Edits to a minibinder against a TPM domain-containing protein

The target was a TPM domain-containing protein from Gammaproteobacteria: MEQILSQLLKHIDAIAREKNRDVLFVHFDHYVHPDRNADSVRQMLIGWLEQQGIGYMQCLGVDQTVHSEIYLGGLYLDVPFDLHHKTYQKLSRYLEDEQGNMKIKGIQFFVLSLGLALELESEWDKLACSCLRC

The starting design was an 86-residue minibinder: SLIREIIIAILKILIEILRSLREEPSKSEEEKKEKRKIAMIAKIILEALVEIAEENGDFDEEVKELMREVLKNAYFILYEKRGENQ

Backbone model:
Amino acid sequence: MEQILSQLLKHIDAIAREKNRDVLFVHFDHYVHPDRNADSVRQMLIGWLEQQGIGYMQCLGVDQTVHSEIYLGGLYLDVPFDLHHKTYQKLSRYLEDEQGNMKIKGIQFFVLSLGLALELESEWDKLACSCLRC
Amino acid sequence: SLIREIIIAILKILIEILRSLREEPSKSEEEKKEKRKIAMIAKIILEALVEIAEENGDFDEEVKELMREVLKNAYFILYEKRGENQ
């Protein structure tokens, strides 16, 4: 199942542009592809997300090309980055303490802003023109 | 092989560069932008190394692990972290 999904993976910056919003991304410090540990932190989070009815998708980080052999286990979380949104608040309370520190060891919780996603797309075009193509 | 050892050496250099950028706090948005450009260049180099490793049959687990480490460090430069590890 995970191997089939790796062939269809999108990059988080592309997701931000498609959703036209800031996007939430989770990284797992100890993920090894394919994930052989059913009791891993990643499986725990996936189970919780499913119990809460929170959408998620395997995704690659920012990249100009996709290579499934380098998949790091990252997850896009289908939740708006909005401090007043009920689903975000639920997610934040699960992942972070009141001081904003991670409650679960081995998980990194990231935001990629739409503005940065658009800026990175423009920077890729400039680098490809000046460094690799021009 | 010689090609494999060159790939490993380049990957290790990229890892050290990216770790150094992560360890230094950014003082301005301009510094953050510059670090992001360096991380983007590192990813371009990584993509070229992936192609070379695949063509030469050098895409083994040790090489892949180093490539994952490059990508991991690039991610920490490119993304805005929500919280710190406990």
């Amino acid at each position: 199942m995970e191997q089939i999904l790796s062939q269809l993976l999108k990059h988080i910056d592309a997701i931000a542009r498609e959703k036209n919003r800031d996007v939430l991304f989770v990284h797992f410090d100890h993920y090894v592809h394919p994930d052989r540990n059913a009791d891993s932190v990643r499986q725990m989070l996936i189970g919780w997300l499913e119990q809460q009815g929170i959408g998620y998708m395997q995704c690659l980080g920012v990249d100009q090309t996709v290579h499934s052999e380098i998949y790091l286990g990252g997850l896009y979380l289908d939740v708006p980055f909005d401090l007043h949104h009920k689903t975000y608040q639920k997610l934040s309370r699960y992942l972070e303490d009141e001081q904003g520190n991670m409650k679960i060891k081995g998980i990194q919780f990231f935001v990629l802003s739409l503005g940065l996603a658009l800026e990175l797309e423009s920077e890729w075009d400039k680098l490809a023109c000046s460094c690799l193509r021009c | 092989s010689l090609i494999r050892e060159i790939i490993i050496a380049i990957l290790k250099i990229l890892i050290e560069i990216l770790r150094s950028l992560r360890e230094e706090p950014s003082k301005s948005e301009e510094e953050k932008k510059e670090k992001r450009k360096i991380a983007m260049i590192a990813k371009i180099i990584l993509e070229a190394l992936v192609e070379i490793a695949e063509e030469n049959g050098d895409f083994d687990e040790e090489v892949k692990e180093l490539m994952r480490e490059v990508l991991k460090n690039a991610y920490f430069i490119l993304y805005e972290k929500r919280g710190e590890n406990q």

All structures and changes in binding described here were predicted by computer, not measured in the lab.

1. The R36F+L78I candidate was predicted to bind about as well as the starting design, which remained the baseline, the best design so far. In binder helix 2, R36 had rested against target L116 and formed a salt bridge with target E119. Phenylalanine kept the first contact and traded the bridge for target L120. In helix 3, I78 settled against target V62, which leucine had only grazed, and the binder shifted on the target. Added nonpolar contact may have balanced the lost charge pair.

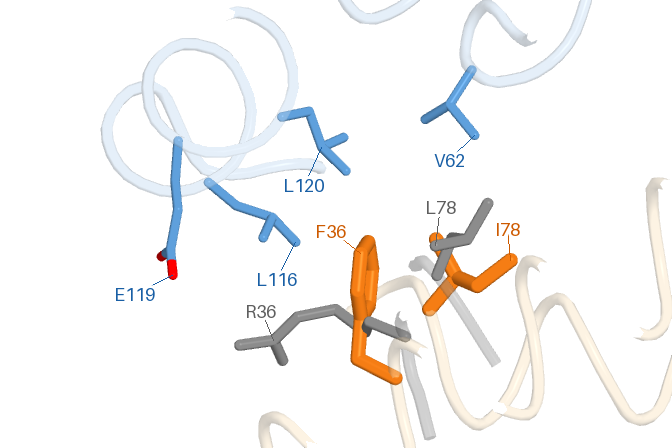
R36F+L78I beside target V62, L116, E119 and L120, with old side chains in gray, new ones in orange and target residues in blue. Only one of the repeated predictions is pictured each time, with dashes for its possible hydrogen bonds; the description keeps to bonds found in a majority of the models.

2. Introducing K43H+N85S raised predicted binding, and this candidate became the baseline. In helix 2, K43 had made a salt bridge with target D63 and a hydrogen bond to the backbone of target V62. Histidine instead lay against target L8, L9 and W124, while binder L71 also gained the two leucines. A compact, largely neutral ring plausibly suited this nonpolar patch. Binder loop position 85 had no lasting contact before or after, so K43H was the likelier cause, though the edits were not separated.

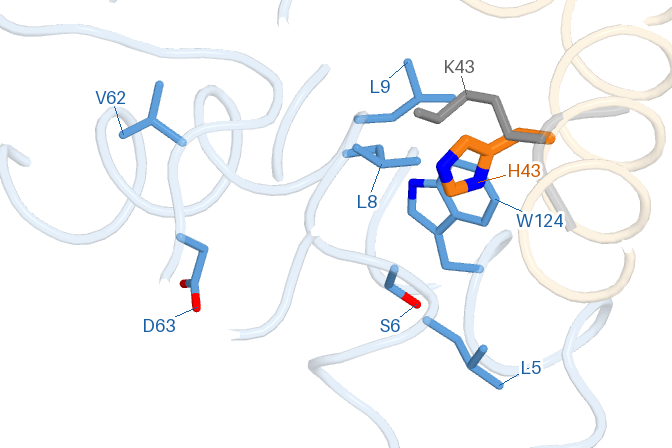
K43H with target L8, L9, V62, D63 and W124.

3. Relative to the baseline, K37A+F76L weakened the modelled association. In helix 3, F76 had spanned target H27, Q108 and F110, all on strands, whereas leucine reached only F110. In helix 2, K37 had just brushed target E123 and L127, and alanine made no persistent contact. Losing the broad aromatic face was the more obvious explanation, but a cost from K37A could not be excluded.

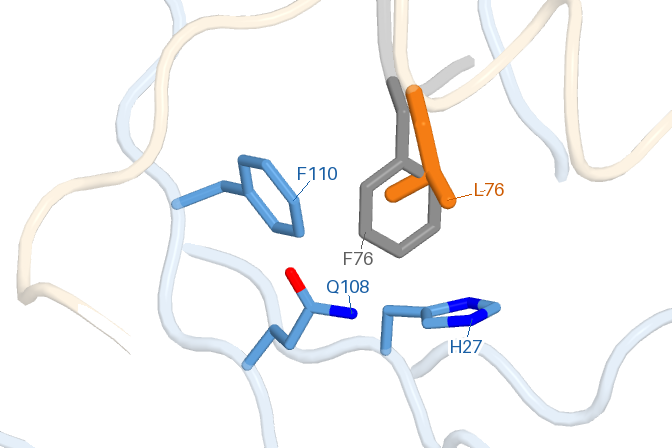
F76L with target H27, Q108 and F110.

4. The H43D+F76L candidate's predicted affinity was about level with that of the baseline, and neither edit was kept. Binder L76 again touched only target F110. Binder D43 preserved the histidine's contacts with target L8, L9 and W124 and added hydrogen bonds to the backbone of both leucines. A carboxylate can accept such bonds from exposed backbone NH groups, so a gain at position 43 may have offset a loss at position 76.

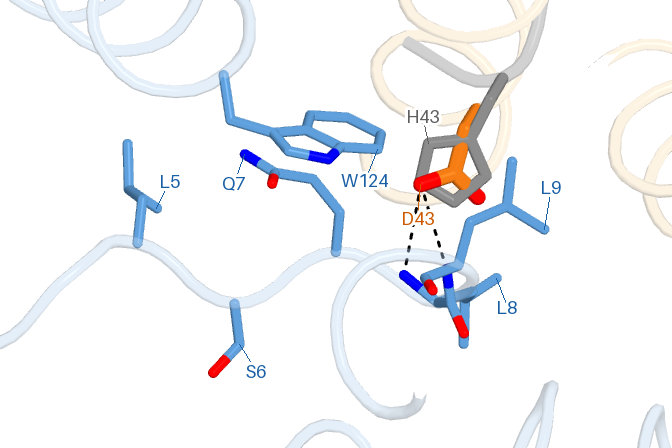
H43D with target Q7, L8, L9 and W124.

5. The M40F+I44M edits compromised predicted affinity and were discarded. Both sat in binder helix 2 and kept the same partners: target L120, E123, W124 and L127 for position 40, and target W124 and L127 for position 44. Nearby, however, binder H43 lost target L8 and W124, and binder L71 lost target L9. The bulkier ring or the longer methionine may have disturbed neighboring packing, even though both were hydrophobic like the residues they replaced.

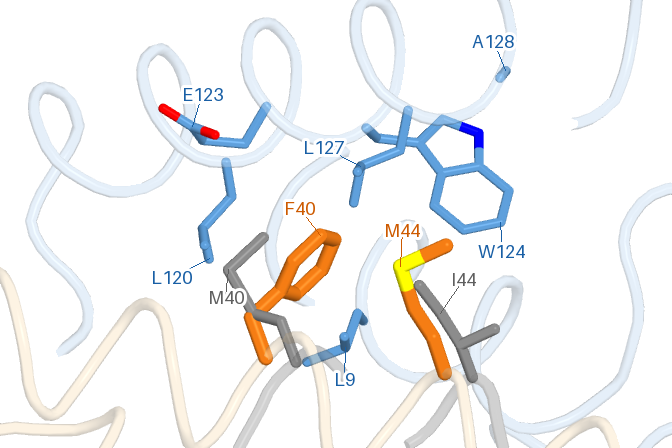
M40F+I44M with target L120, E123, W124 and L127.

6. The K72L+E80L candidate was predicted to bind worse, so the baseline stood. In the loop after helix 3, E80 had shared a backbone-to-backbone hydrogen bond with target V111. With leucine the bond disappeared, leaving only glancing contact with target F110 and V111. In helix 3, binder position 72 moved from target H27 to the target's own L72. Loosening the loop from the target strand could explain the decline, although either edit might have contributed.

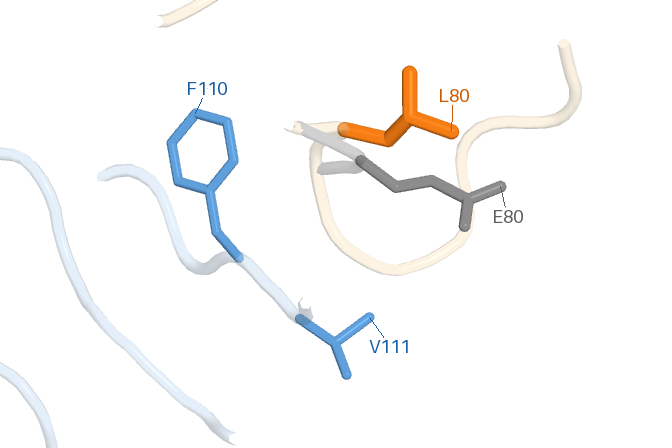
E80L with target F110 and V111.

7. Introducing I44M+Y75E lowered computed binding, and the pair was dropped. In helix 3, Y75 had nestled against target L9, L60 and L72. Glutamate touched only target G61, and the binder changed position. A charged side chain was probably a poor substitute for a ring among leucines. Binder M44 retained target W124 and L127, but having also appeared in candidate 5, it could not be assumed harmless.

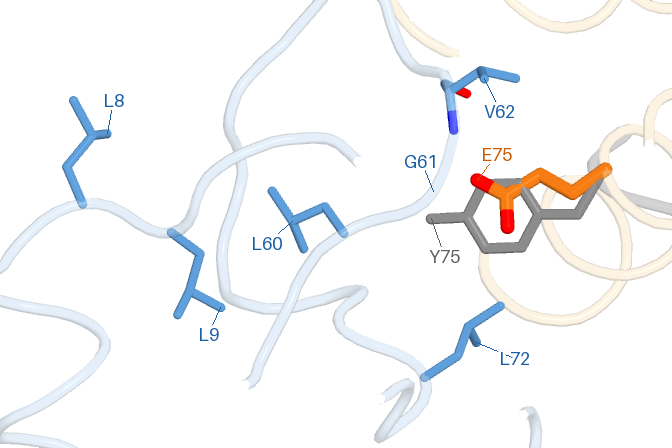
Y75E with target L9, L60, G61 and L72.

8. Compared with the baseline, L71D weakened the predicted association and was not kept. This helix 3 leucine had lain against target L8, L9 and L72, whereas aspartate only skimmed target V62, I70 and L72. Binder H43 also lost target L8 and L9. Because the edit came alone, the cost belonged to position 71, most likely because a short, charged group could not sustain the leucine cluster.

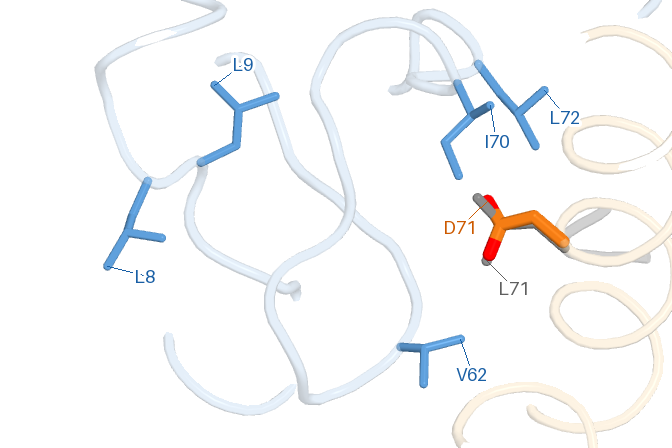
L71D with target L8, L9, V62, I70 and L72.

9. The I44V candidate's modelled affinity was roughly maintained, and the baseline kept its isoleucine. Binder I44 had pressed against target W124 and L127. Valine, shorter by a carbon, made only faint contact with target W124 and C131. Elsewhere, binder E84 gained a backbone hydrogen bond with target M102. Either the packing at position 44 contributed little, or the distant gain made up for it.

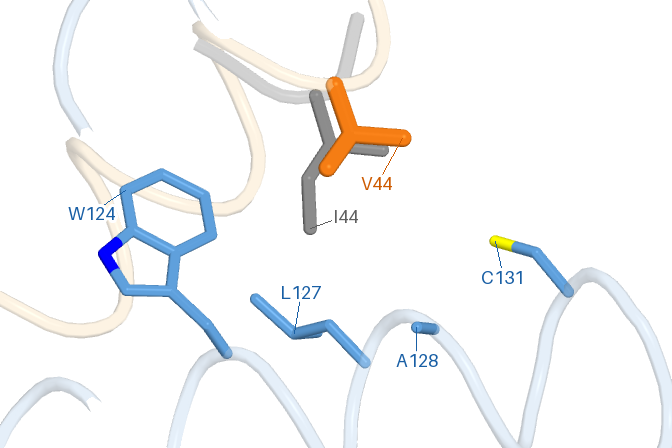
I44V with target W124, L127, A128 and C131.

10. The E80P edit boosted predicted affinity and was carried into the baseline. Proline preserved the binder loop's backbone hydrogen bond with target V111 and added contact with target L116, while neighboring binder Y79 gained target L120. Proline has no backbone NH, but its carbonyl can still accept a hydrogen bond, and its ring restricts the chain. It may have held the loop in a shape suited to the target strand, which leucine in candidate 6 apparently had not.

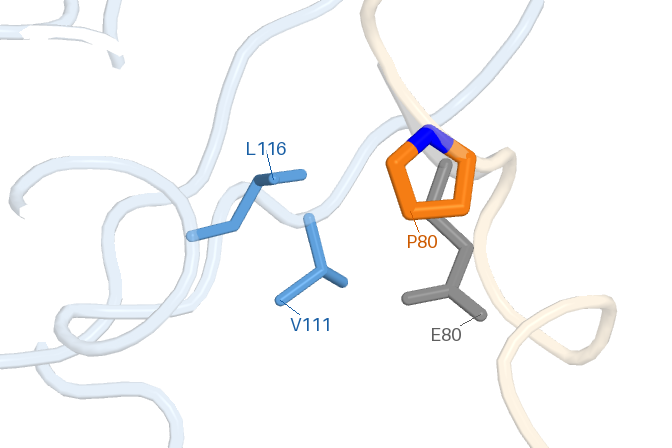
E80P with target V111 and L116.

11. The F59A candidate was predicted to bind far worse and was set aside. F59, in the loop between binder helices 2 and 3, had leaned on target I70. With alanine, the binder could not be placed reliably on the target, so no new contacts could be described. The old contact alone hardly explained so large a drop; the ring may also have supported the binder's own fold.

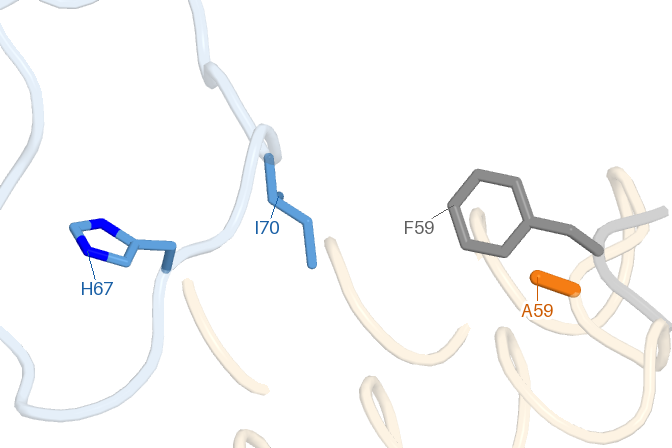
F59A with target H67 and I70.

12. Introducing E61L+F76Y lowered predicted binding, and neither helix 3 edit was retained. Binder E61 had sat near the like charge of target E69. Leucine removed that apparent repulsion but found no stable partner. Binder Y76 met target H27, Q108 and F110, just as phenylalanine had. These local contacts did not explain the result, although elsewhere binder F59 and K64 lost target I70, and binder E54 lost target V66.

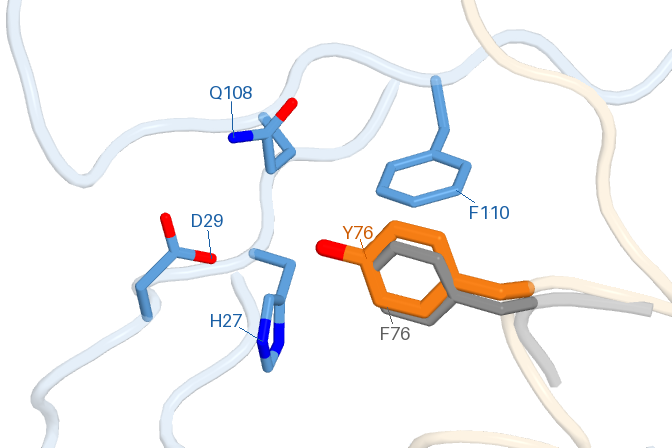
F76Y with target H27, D29, Q108 and F110.

13. Relative to the baseline, K72M+Y79R greatly weakened the computed association and was rejected. Binder loop residue Y79 had filled a site lined by target L9, I12, F25, L60, F110, L112 and L120, hydrogen bonding to target D13 and the L9 backbone. Arginine formed a salt bridge with D13 but kept only L112 from that lining. In helix 3, M72 loosened the lysine's contacts with target H27 and L72. The main cost probably lay at position 79, where a charge pair replaced extensive nonpolar packing.

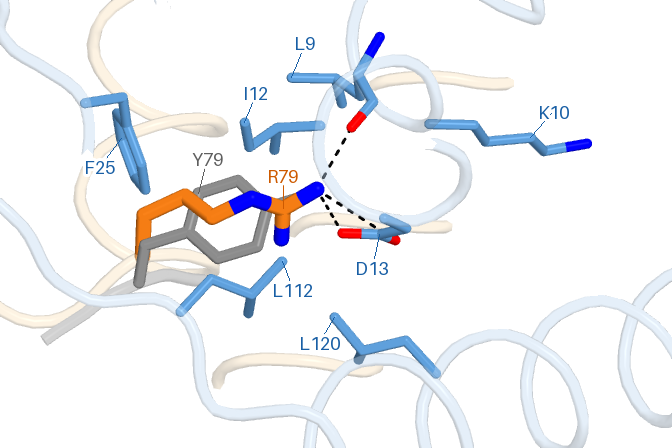
Y79R with target L9, I12, D13, F25, L112 and L120.

14. The R36L+F76E candidate's predicted affinity decreased sharply, leaving the baseline unchanged. Binder position 36 exchanged target L116 for L120. At position 76, glutamate gave up the ring's packing against target H27, Q108 and F110, scarcely reaching even the last, and the binder moved. Since another nonpolar residue at position 36 had been tolerated in candidate 1, the charge at position 76 was the stronger suspect.

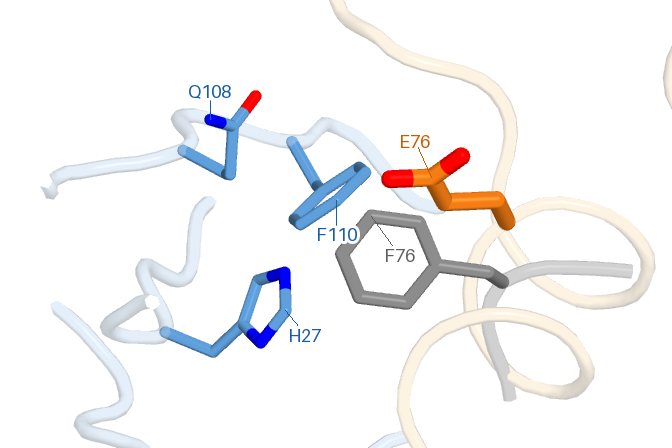
F76E with target H27, Q108 and F110.

15. The H43D+L78I edits boosted modelled affinity, and both entered the baseline. Binder D43 kept the histidine's contacts with target L9 and W124, while position 78 switched from target L9 to W124. Binder E47 gained a hydrogen bond to the backbone of target Q7, and binder L71 regained target L9. Each edit had appeared earlier in a neutral pair, before P80 was present. Their value thus seemed to depend on the surrounding sequence, and neither could be credited alone.

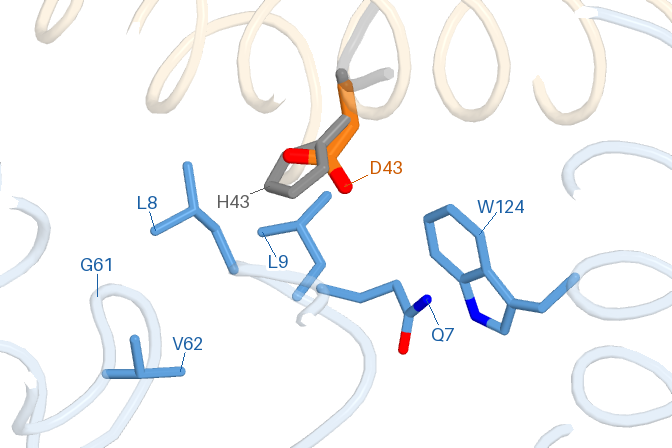
H43D with target Q7, L8, L9 and W124.

16. The I78Y+K81M candidate was predicted to bind worse and was not adopted. Binder I78 had touched target W124, whereas tyrosine also reached target L9, D13 and L120, with hydrogen bonds to D13 and W124. In the binder loop, M81 lay against target Q108 and F110 but lacked the lysine's hydrogen bond to Q108. Binder R36 lost target L116, and binder M40 lost target L120. The missing bond, or displacement of neighbors by the larger ring, may have outweighed the new contacts.

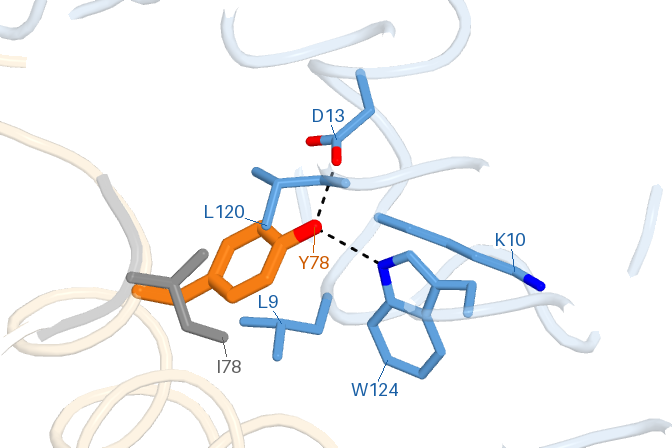
I78Y with target L9, D13, L120 and W124.

17. Introducing E54L+Y79L lowered expected binding, so the baseline held. Binder L79 retained target I12, F110 and L112, but lost target L9, D13, F25 and L120 along with the tyrosine's hydrogen bonds. In helix 2, position 54 lost its contact with target V66, which may also have mattered. Together with candidate 13, this suggested that the site around binder position 79 favored a large ring with a polar tip over charge or hydrophobicity alone.

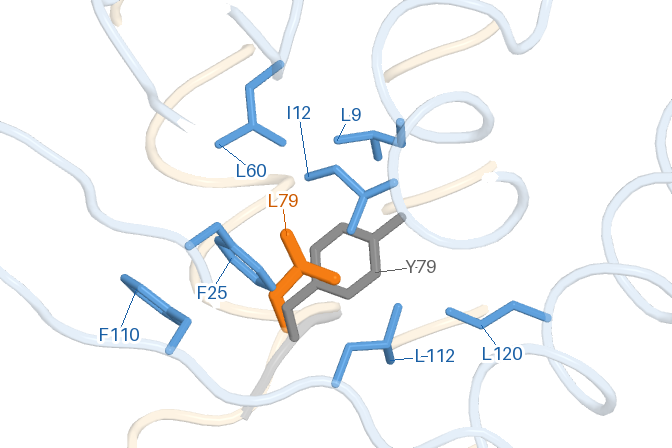
Y79L with target L9, I12, F25, F110, L112 and L120.

18. Against the baseline, E47I+K81A greatly weakened the predicted association and was discarded. In helix 2, E47 had lain along target S6, Q7 and L8, hydrogen bonding to the backbone of the latter two. Isoleucine, whose side chain cannot make such bonds, met target D63 and Q64 as the binder repositioned. Binder A81 kept target F110 but lost the hydrogen bond to target Q108. Both edits removed polar contacts that may have held the binder in register, and their shares of the loss were unresolved.

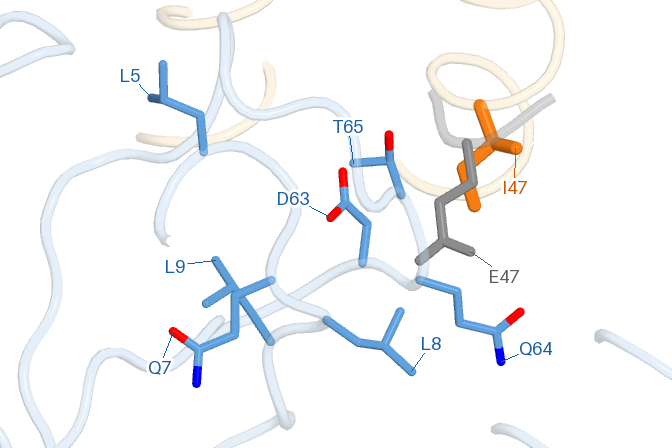
E47I with target Q7, L8, D63 and Q64.

19. The R82K candidate's computed affinity was essentially maintained, and arginine stayed in the baseline. At this binder loop position, lysine reproduced the salt bridge with target E96, the hydrogen bond to target Y88 and the backbone pairing with target F109. It also kept the packing against target F81 and V111. A long side chain with a positive tip appeared to be sufficient here.

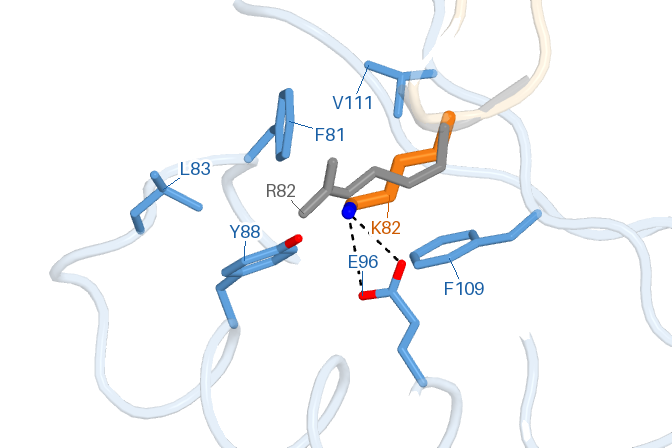
R82K with target F81, Y88, E96, F109 and V111.

The best design overall was candidate 15, which carried K43D+L78I+E80P+N85S relative to the start. It was predicted to bind far better than the starting design, and its interface was modelled with confidence.

Its sequence was: SLIREIIIAILKILIEILRSLREEPSKSEEEKKEKRKIAMIADIILEALVEIAEENGDFDEEVKELMREVLKNAYFIIYPKRGESQ

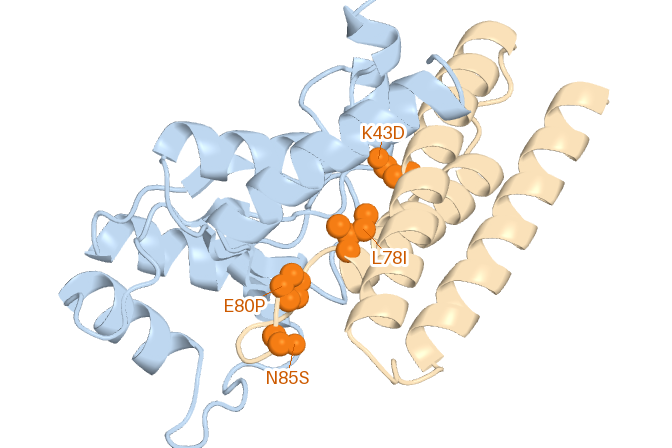
The final complex, with the target in pale blue, the binder in pale orange and the side chains that differ from the start as orange spheres.

The predictions favored a binder with a nonpolar center on helix 3 and the following loop. Binder L71 and Y75 covered the leucine patch around target L9 and L72, and binder F76 lay across target H27, Q108 and F110. Binder Y79 supplied both an aromatic ring for the site around target I12, F25 and L112 and a hydrogen bond to target D13. Binder M40, I44 and I78 gathered around target W124, where moderate size seemed preferable: valine was tolerated at position 44, while candidates with longer or bulkier residues at these positions fared worse. Binder position 59 strongly favored phenylalanine over alanine.

Around that center, the predictions favored well-placed polar groups and a restrained loop. These included binder E47 against the backbone of target Q7 and L8, aspartate or histidine at binder position 43, proline at 80 beside target V111, lysine at 81 for target Q108, and arginine or lysine at 82 for target E96. They disfavored charged residues at binder positions 71, 75, 76 and 79, and nonpolar replacements at 47 and 81. The preferences at positions 59, 71 and 80 and the tolerance at 44 and 82 rested on single edits, while the rest were inferred from pairs.